The target is an S-adenosyl-L-methionine-dependent methyltransferase from Desulfoluna: MHEQNQTTIDVCTSLFWHLSDKGLGPSEVNRLVKDVFCILQDGGTFTVGFINHQLNSMGWTGHIIDEDAIELVLTILKNEFDYSISTHTVH

The starting binder is a nanobody (VHH): QVQLVESGGGLVQAGGSLRLSCTASGYTVSDNPNAWYRQAPGKERELVAAIYASGKTGYADSVKGRFTISRDNTKNTVSLQMDSLKPEDTAVYYCNALILNRPDFDFYEFWGQGTQVTVSS

Here is the predicted structure of the unmutated complex.
Amino acid sequence: MHEQNQTTIDVCTSLFWHLSDKGLGPSEVNRLVKDVFCILQDGGTFTVGFINHQLNSMGWTGHIIDEDAIELVLTILKNEFDYSISTHTVH
Amino acid sequence: QVQLVESGGGLVQAGGSLRLSCTASGYTVSDNPNAWYRQAPGKERELVAAIYASGKTGYADSVKGRFTISRDNTKNTVSLQMDSLKPEDTAVYYCNALILNRPDFDFYEFWGQGTQVTVSS
Repeated sequence: MHEQNQTTIDVCTSLFWHLSDKGLGPSEVNRLVKDVFCILQDGGTFTVGFINHQLNSMGWTGHIIDEDAIELVLTILKNEFDYSISTHTVH
Repeated sequence: QVQLVESGGGLVQAGGSLRLSCTASGYTVSDNPNAWYRQAPGKERELVAAIYASGKTGYADSVKGRFTISRDNTKNTVSLQMDSLKPEDTAVYYCNALILNRPDFDFYEFWGQGTQVTVSS
């Protein structure tokens, strides 16, 4: 296993544990991460408020994801899916 | 199929030590994160110690300096060395594995049956 693969698994693990600590089970974490991927796919500047508003329109309630979790998702997108790093900003 | 089997629990005097072991099958402990959780009666389950795929470790504040998580890749086991035990450490301890399906980014979480640790004063 390459060191980069272990680093990526560590980031995914941190994201899981961060979301799990807020009360989400594995199935909710799996859905949330994919929904956030969809919101962030096109790039651009995003606020935490915008992301949560978009999540609410997809069926989530309340303030589900914070800046720390979003930064972990962006790291995963960059490392695993060739996501452009020039197109993200979270406030 | 993933299986986690804990052992090493029991009754111990305050100030004593125990070593918990978790034997894993169906995955490789060196490739995946593992954790120990505990649950005392009437309390929520809490993360006690974790080991990342990279080998990096983390601990709950209540156990730092007293507990050590480690893994043995040749035996495919994860262990929790518990020193300087206190009555407050009394709980059922659970081994946990987190497995990521990389193509779909699906997390699968697996739990052992739990092992009782009782620390008497």

The site is mostly helical. The binder's CDR1 and CDR2 loops meet a stretch carrying target residues D10, T13 and W17. CDR3 covers a hydrophobic patch around the target's C12, F16 and F37, and reaches its polar N30, K34 and E80.

Numbering is sequential along each chain and follows no antibody scheme. Every structure and binding outcome here comes from computation, with no experimental measurement behind it. Each trial modifies the best design so far, called the parent, and replacements always refer to the binder.

Trial 1 makes the CDR1 replacement P33A, and the variant is predicted to bind more tightly. Alanine rests against the target's T13 and W17 just as proline does, while binder E109 loses contact with target P26. The contacts do not explain the gain, though removing proline may relax the backbone. This becomes the parent.

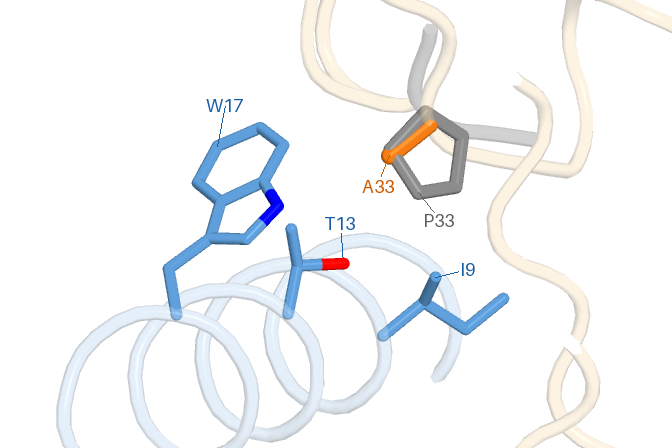
P33A, with the old side chain in gray, the new one in orange and target residues I9, T13 and W17 in blue. Here and below, any dashes link polar atoms that lie close in one sampled model; the discussion ignores those that don't recur across predictions.

Trial 2 combines A33G, Y52F, K56G and D106E, and predicted binding is far weaker. Glycine 33 gives up alanine's packing on target T13 and W17, whereas F52 keeps tyrosine's partners and E106 keeps a salt bridge to target K34. Lost packing and glycine's flexibility are plausible causes, but no replacement is isolated.

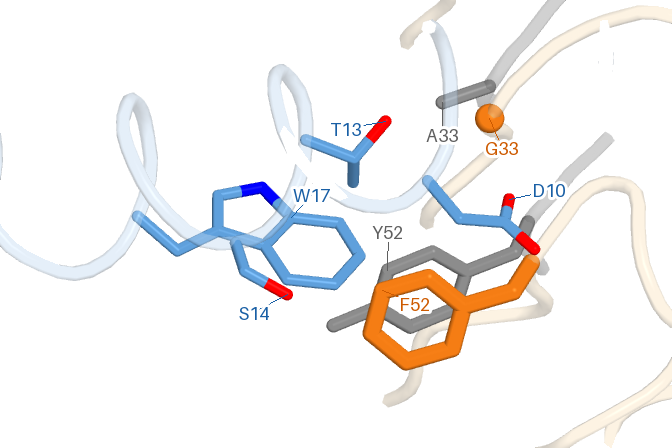
Y52F and A33G beside target D10, T13, S14 and W17.

Trial 3 tests Y52N alone, in CDR2. It is predicted to bind far more weakly. Tyrosine lies across target D10, T13 and W17, but asparagine reaches only D10, suggesting that this surface needs a broad side chain.

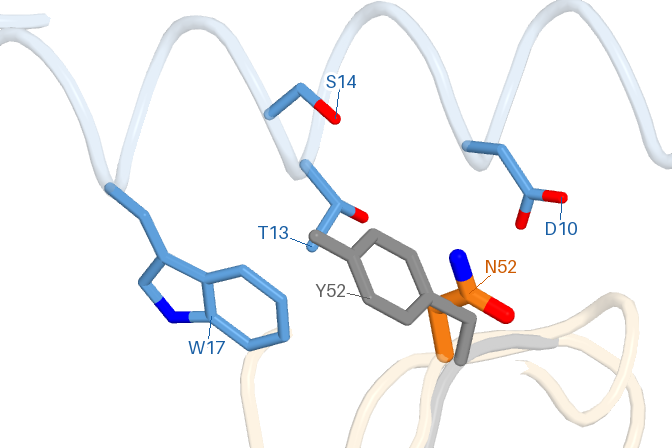
Y52N with target D10, T13, S14 and W17.

Trial 4 brings I99L, R102M and D106T into CDR3, giving a design predicted to bind more tightly. Position 102 exchanges a salt bridge to target E80 for packing against T8, I9 and E80. Threonine 106 hydrogen-bonds to target K34 in place of aspartate's salt bridge and N30 contact, and position 99 stays off the interface. Nonpolar contact may make up for the lost charge pairs, which often contribute little when exposed to water. All three replacements carry forward.

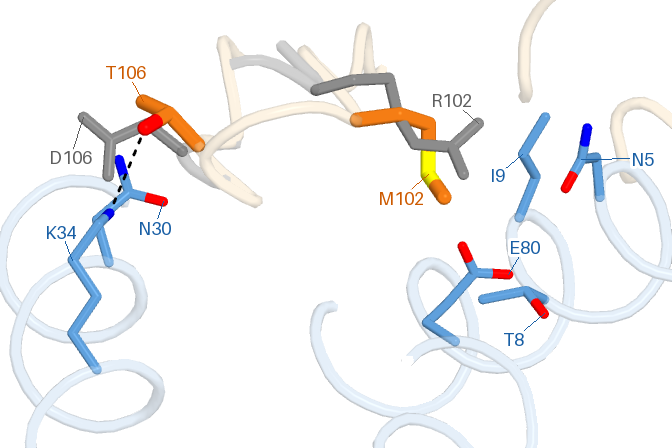
R102M and D106T near target T8, I9, N30, K34 and E80.

With A33Q, F105L and T106Q, trial 5 is predicted to bind far more weakly. It has no reliable modelled pose, so its new contacts are unknown. Glutamine may crowd the spot where alanine meets target T13 and W17, but the changes facing target F37 and K34 could also contribute.

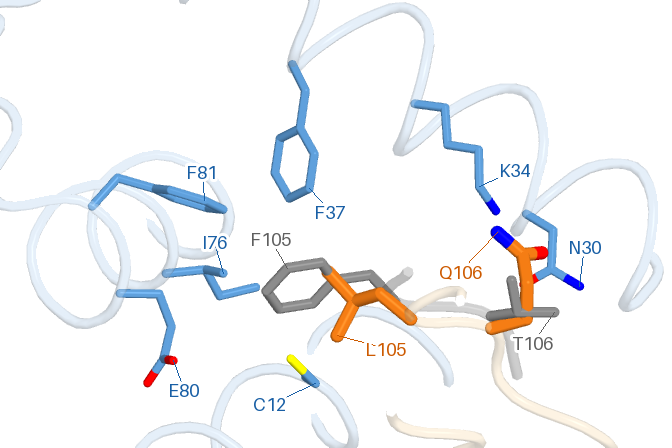
F105L and T106Q laid onto the parent's pose, with target C12, K34, F37 and F81.

Trial 6 isolates Y52F, which is predicted to bind about as tightly as the parent. The ring still covers target D10, T13 and W17, and only the hydrogen bond to S14 disappears. The hydroxyl therefore seems dispensable, and this replacement alone is unlikely to explain trial 2. The parent keeps tyrosine.

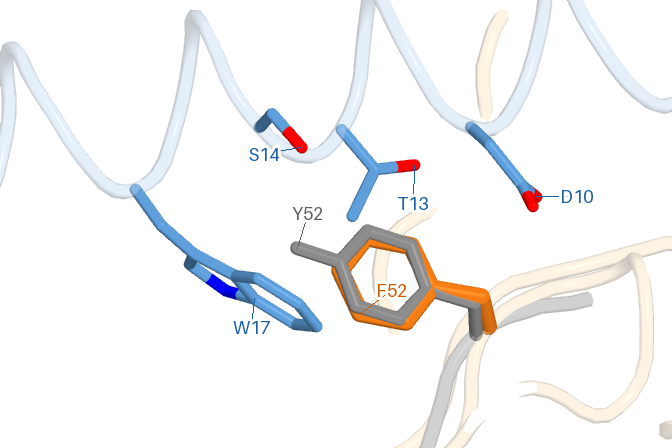
Y52F against target D10, T13, S14 and W17.

Trial 7 tries Y52H, and predicted binding weakens sharply. Histidine still touches target D10 and W17, but hydrogen-bonds to T13 instead of packing against it. A smaller, more polar ring appears to be a poor substitute for a benzene ring here.

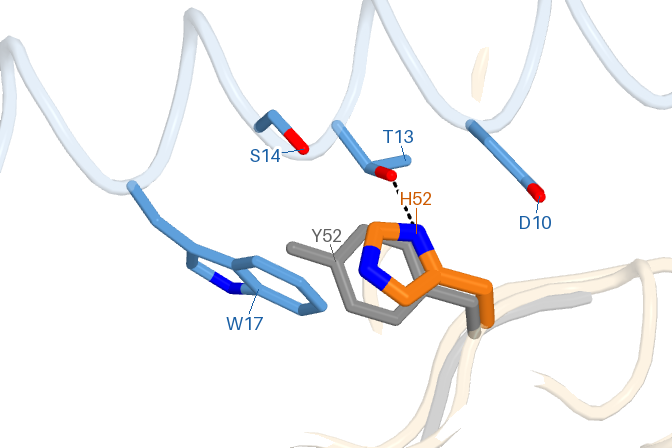
Y52H alongside target D10, T13, S14 and W17.

Trial 8 introduces N34D, N96S, L98E and F107R. The result is predicted to bind far more weakly, and its placement is uncertain. In the parent, the two asparagines only graze target W17, while L98 and F107 both contact target F16. Putting charges against that nonpolar surface is a likely cause, since they would shed water with little compensation.

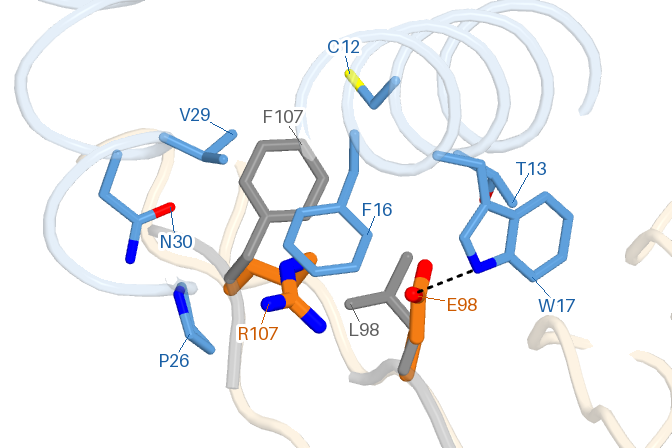
F107R and L98E among target C12, T13, F16, V29 and N30.

Trial 9 makes A53Q, K56Y, N101D and F105V, which together are predicted to bind more tightly. In CDR2, glancing contacts become firmer: Q53 lies against target I9 and forms a backbone hydrogen bond to D10, while Y56 reaches target H2. In CDR3, position 101 still has no lasting contact. Valine 105 keeps target C12 and F37 and adds V33, giving up I76, E80 and F81. The larger CDR2 side chains may supply the gain, though credit cannot be divided. All four enter the parent.

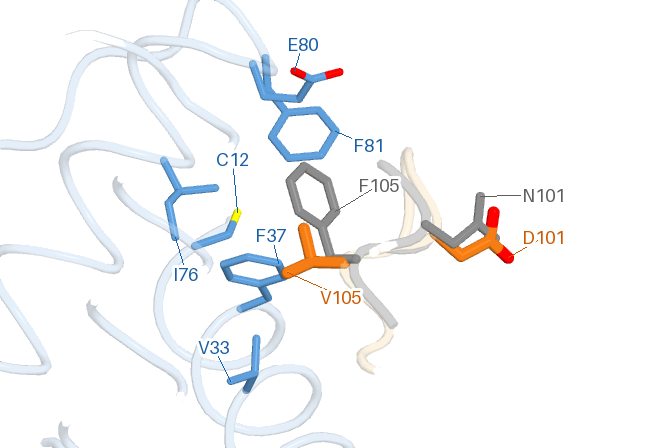
F105V and N101D with target C12, V33, F37, I76, E80 and F81.

In trial 10, S54H, G58D, P103I and E109D make predicted binding far weaker. Histidine 54 still hydrogen-bonds to target D10, but the backbone bonds from binder positions 53 and 54 to that residue vanish. Contacts at the other replaced positions are unchanged. Histidine's bulk may keep the loop from settling around D10.

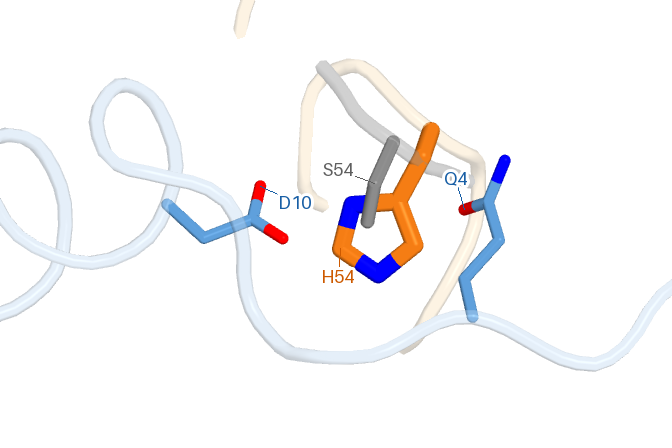
S54H near target Q4 and D10.

Trial 11, with Y59S, P103D and D104N, is predicted to bind more weakly. N104 gains a backbone hydrogen bond to target K34, while S59 and D103 make no stable contact. The whole binder shifts, gaining contacts with target W17 and D21 but losing the CDR2 backbone bonds to D10, perhaps an unfavorable trade.

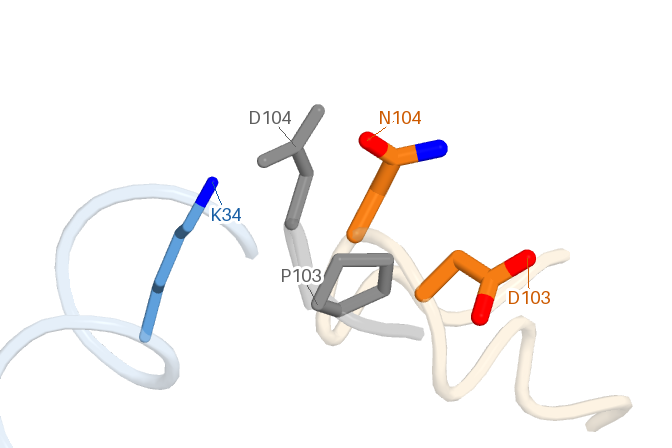
D104N and P103D with target K34, the parent laid onto the new pose.

Trial 12 combines Y56N, L98N, P103M and F107H, and is predicted to bind far more weakly. No dependable pose emerges. As in trial 8, polar side chains replace the hydrophobic pair on target F16, which may be costly even without added charge. The ring that meets target H2 is also gone.

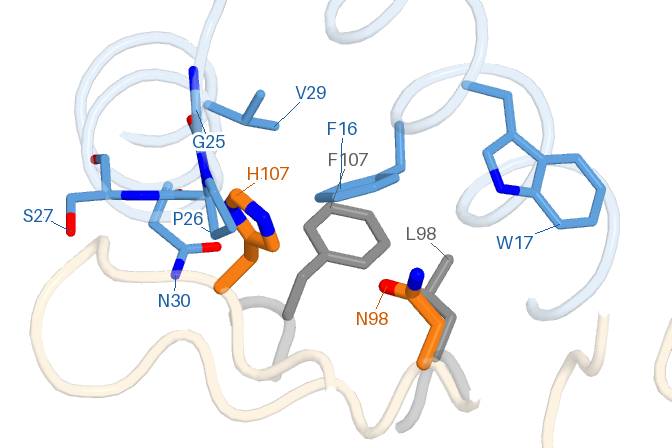
F107H and L98N laid onto the parent's pose, near target F16, W17, V29 and N30.

For trial 13, the replacements are Y59I, L100I and E109Y, and predicted binding is weaker. I100 adds target T13 to leucine's I9 and C12, Y109 keeps glutamate's contacts with target F16 and P26, and position 59 remains unengaged. Elsewhere, binder A33 loses target T13 and binder V105 loses target V33, so the new shapes may disturb nearby packing.

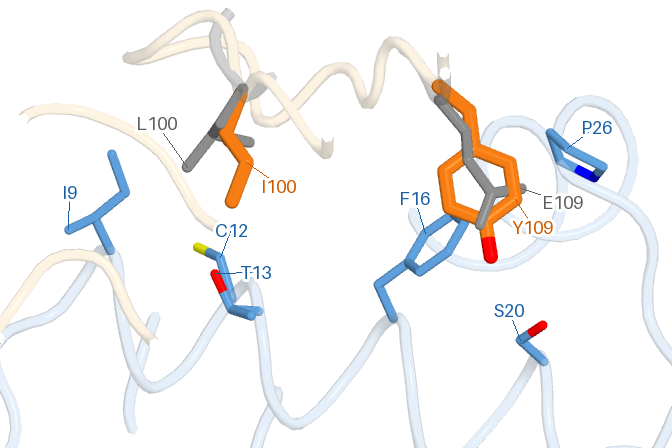
L100I and E109Y with target I9, C12, T13, F16 and P26.

Trial 14 applies A33G, Y52D, Y56D and L98D. This variant is predicted to bind far more weakly and cannot be placed with confidence. Each replacement removes a side chain that packs against the target, and the added aspartates may also repel target D10.

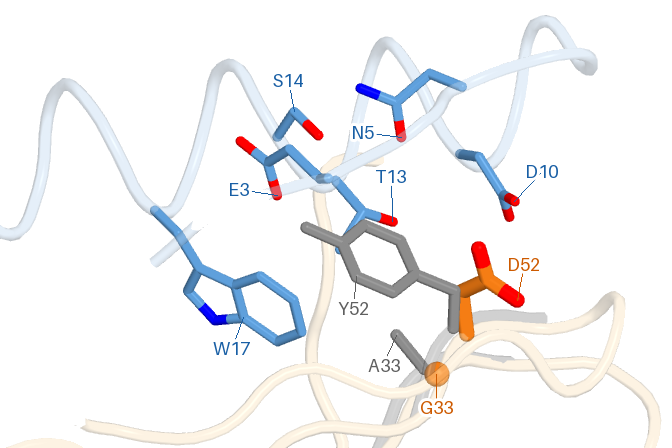
Y52D and A33G laid onto the parent's pose, beside target D10, T13, S14 and W17.

Trial 15 makes only Y59T, leaving predicted binding about the same. Neither side chain at this CDR2 position steadily engages the target, which fits the neutral result. The parent stays as it is.

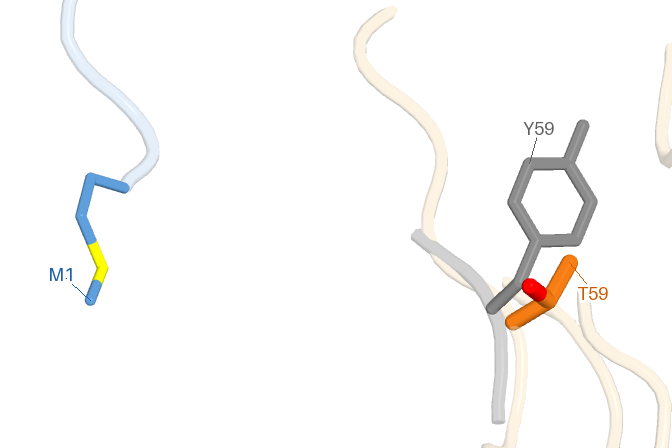
Y59T with target M1.

G58D on its own, in trial 16, is predicted to bind about as tightly as the parent and is not kept. Position 58 stays clear of the target, while binder Y37 gains a hydrogen bond to target W17 and binder V105 loses target V33. The drop in trial 10 therefore probably involves its other replacements.

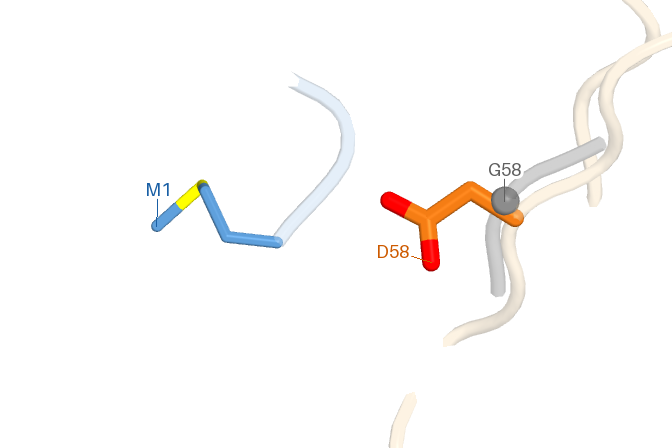
G58D with target M1.

Trial 17 joins N34S, Y52M and Y56R, and the design is predicted to bind far more weakly. Position 34 still just brushes target W17. Methionine 52 retains target D10 and W17 but loses T13 and S14, and arginine 56 trades packing on target H2 for faint contact with Q6 and D10. Losing the ring at 52 fits the earlier pattern, although position 56 may share the cost.

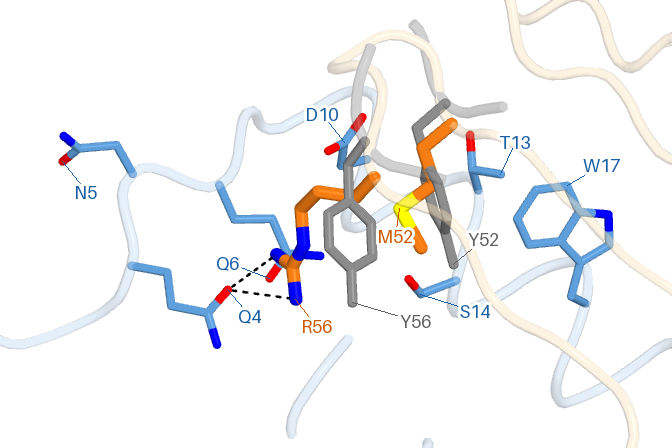
Y52M and Y56R near target Q6, D10, T13, S14 and W17.

The best design overall comes from trial 9 and is predicted to bind far more tightly than the start, with a confidently modelled interface. It carries P33A, A53Q, K56Y, I99L, N101D, R102M, F105V and D106T: QVQLVESGGGLVQAGGSLRLSCTASGYTVSDNANAWYRQAPGKERELVAAIYQSGYTGYADSVKGRFTISRDNTKNTVSLQMDSLKPEDTAVYYCNALLLDMPDVTFYEFWGQGTQVTVSS

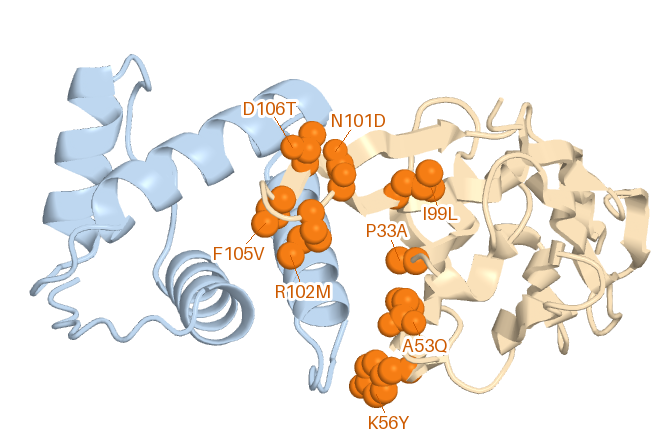
The final complex, with the target in pale blue, the binder in pale orange and side chains that differ from the start as orange spheres.

Against the target's T13 and W17, the predictions favor alanine over proline at binder position 33, and tyrosine or phenylalanine at 52. These are the clearest preferences, because single replacements support them. Evidence from combinations favors a CDR2 backbone that hydrogen-bonds to target D10, as it does with Q53 and a small S54, along with a tyrosine at 56 reaching target H2.

In CDR3, the predictions favor hydrophobic coverage: L98 and F107 on target F16, L100 on target I9 and C12, and a nonpolar residue at 105 on target F37, where valine suffices in the best combination. The starting salt bridges from 102 and 106 appear optional, and 58 and 59 tolerate the single replacements tried. The predictions argue against small or polar residues at 52 and, less directly, against glycine or glutamine at 33, bulk at 54, and polar or charged side chains at 98 and 107.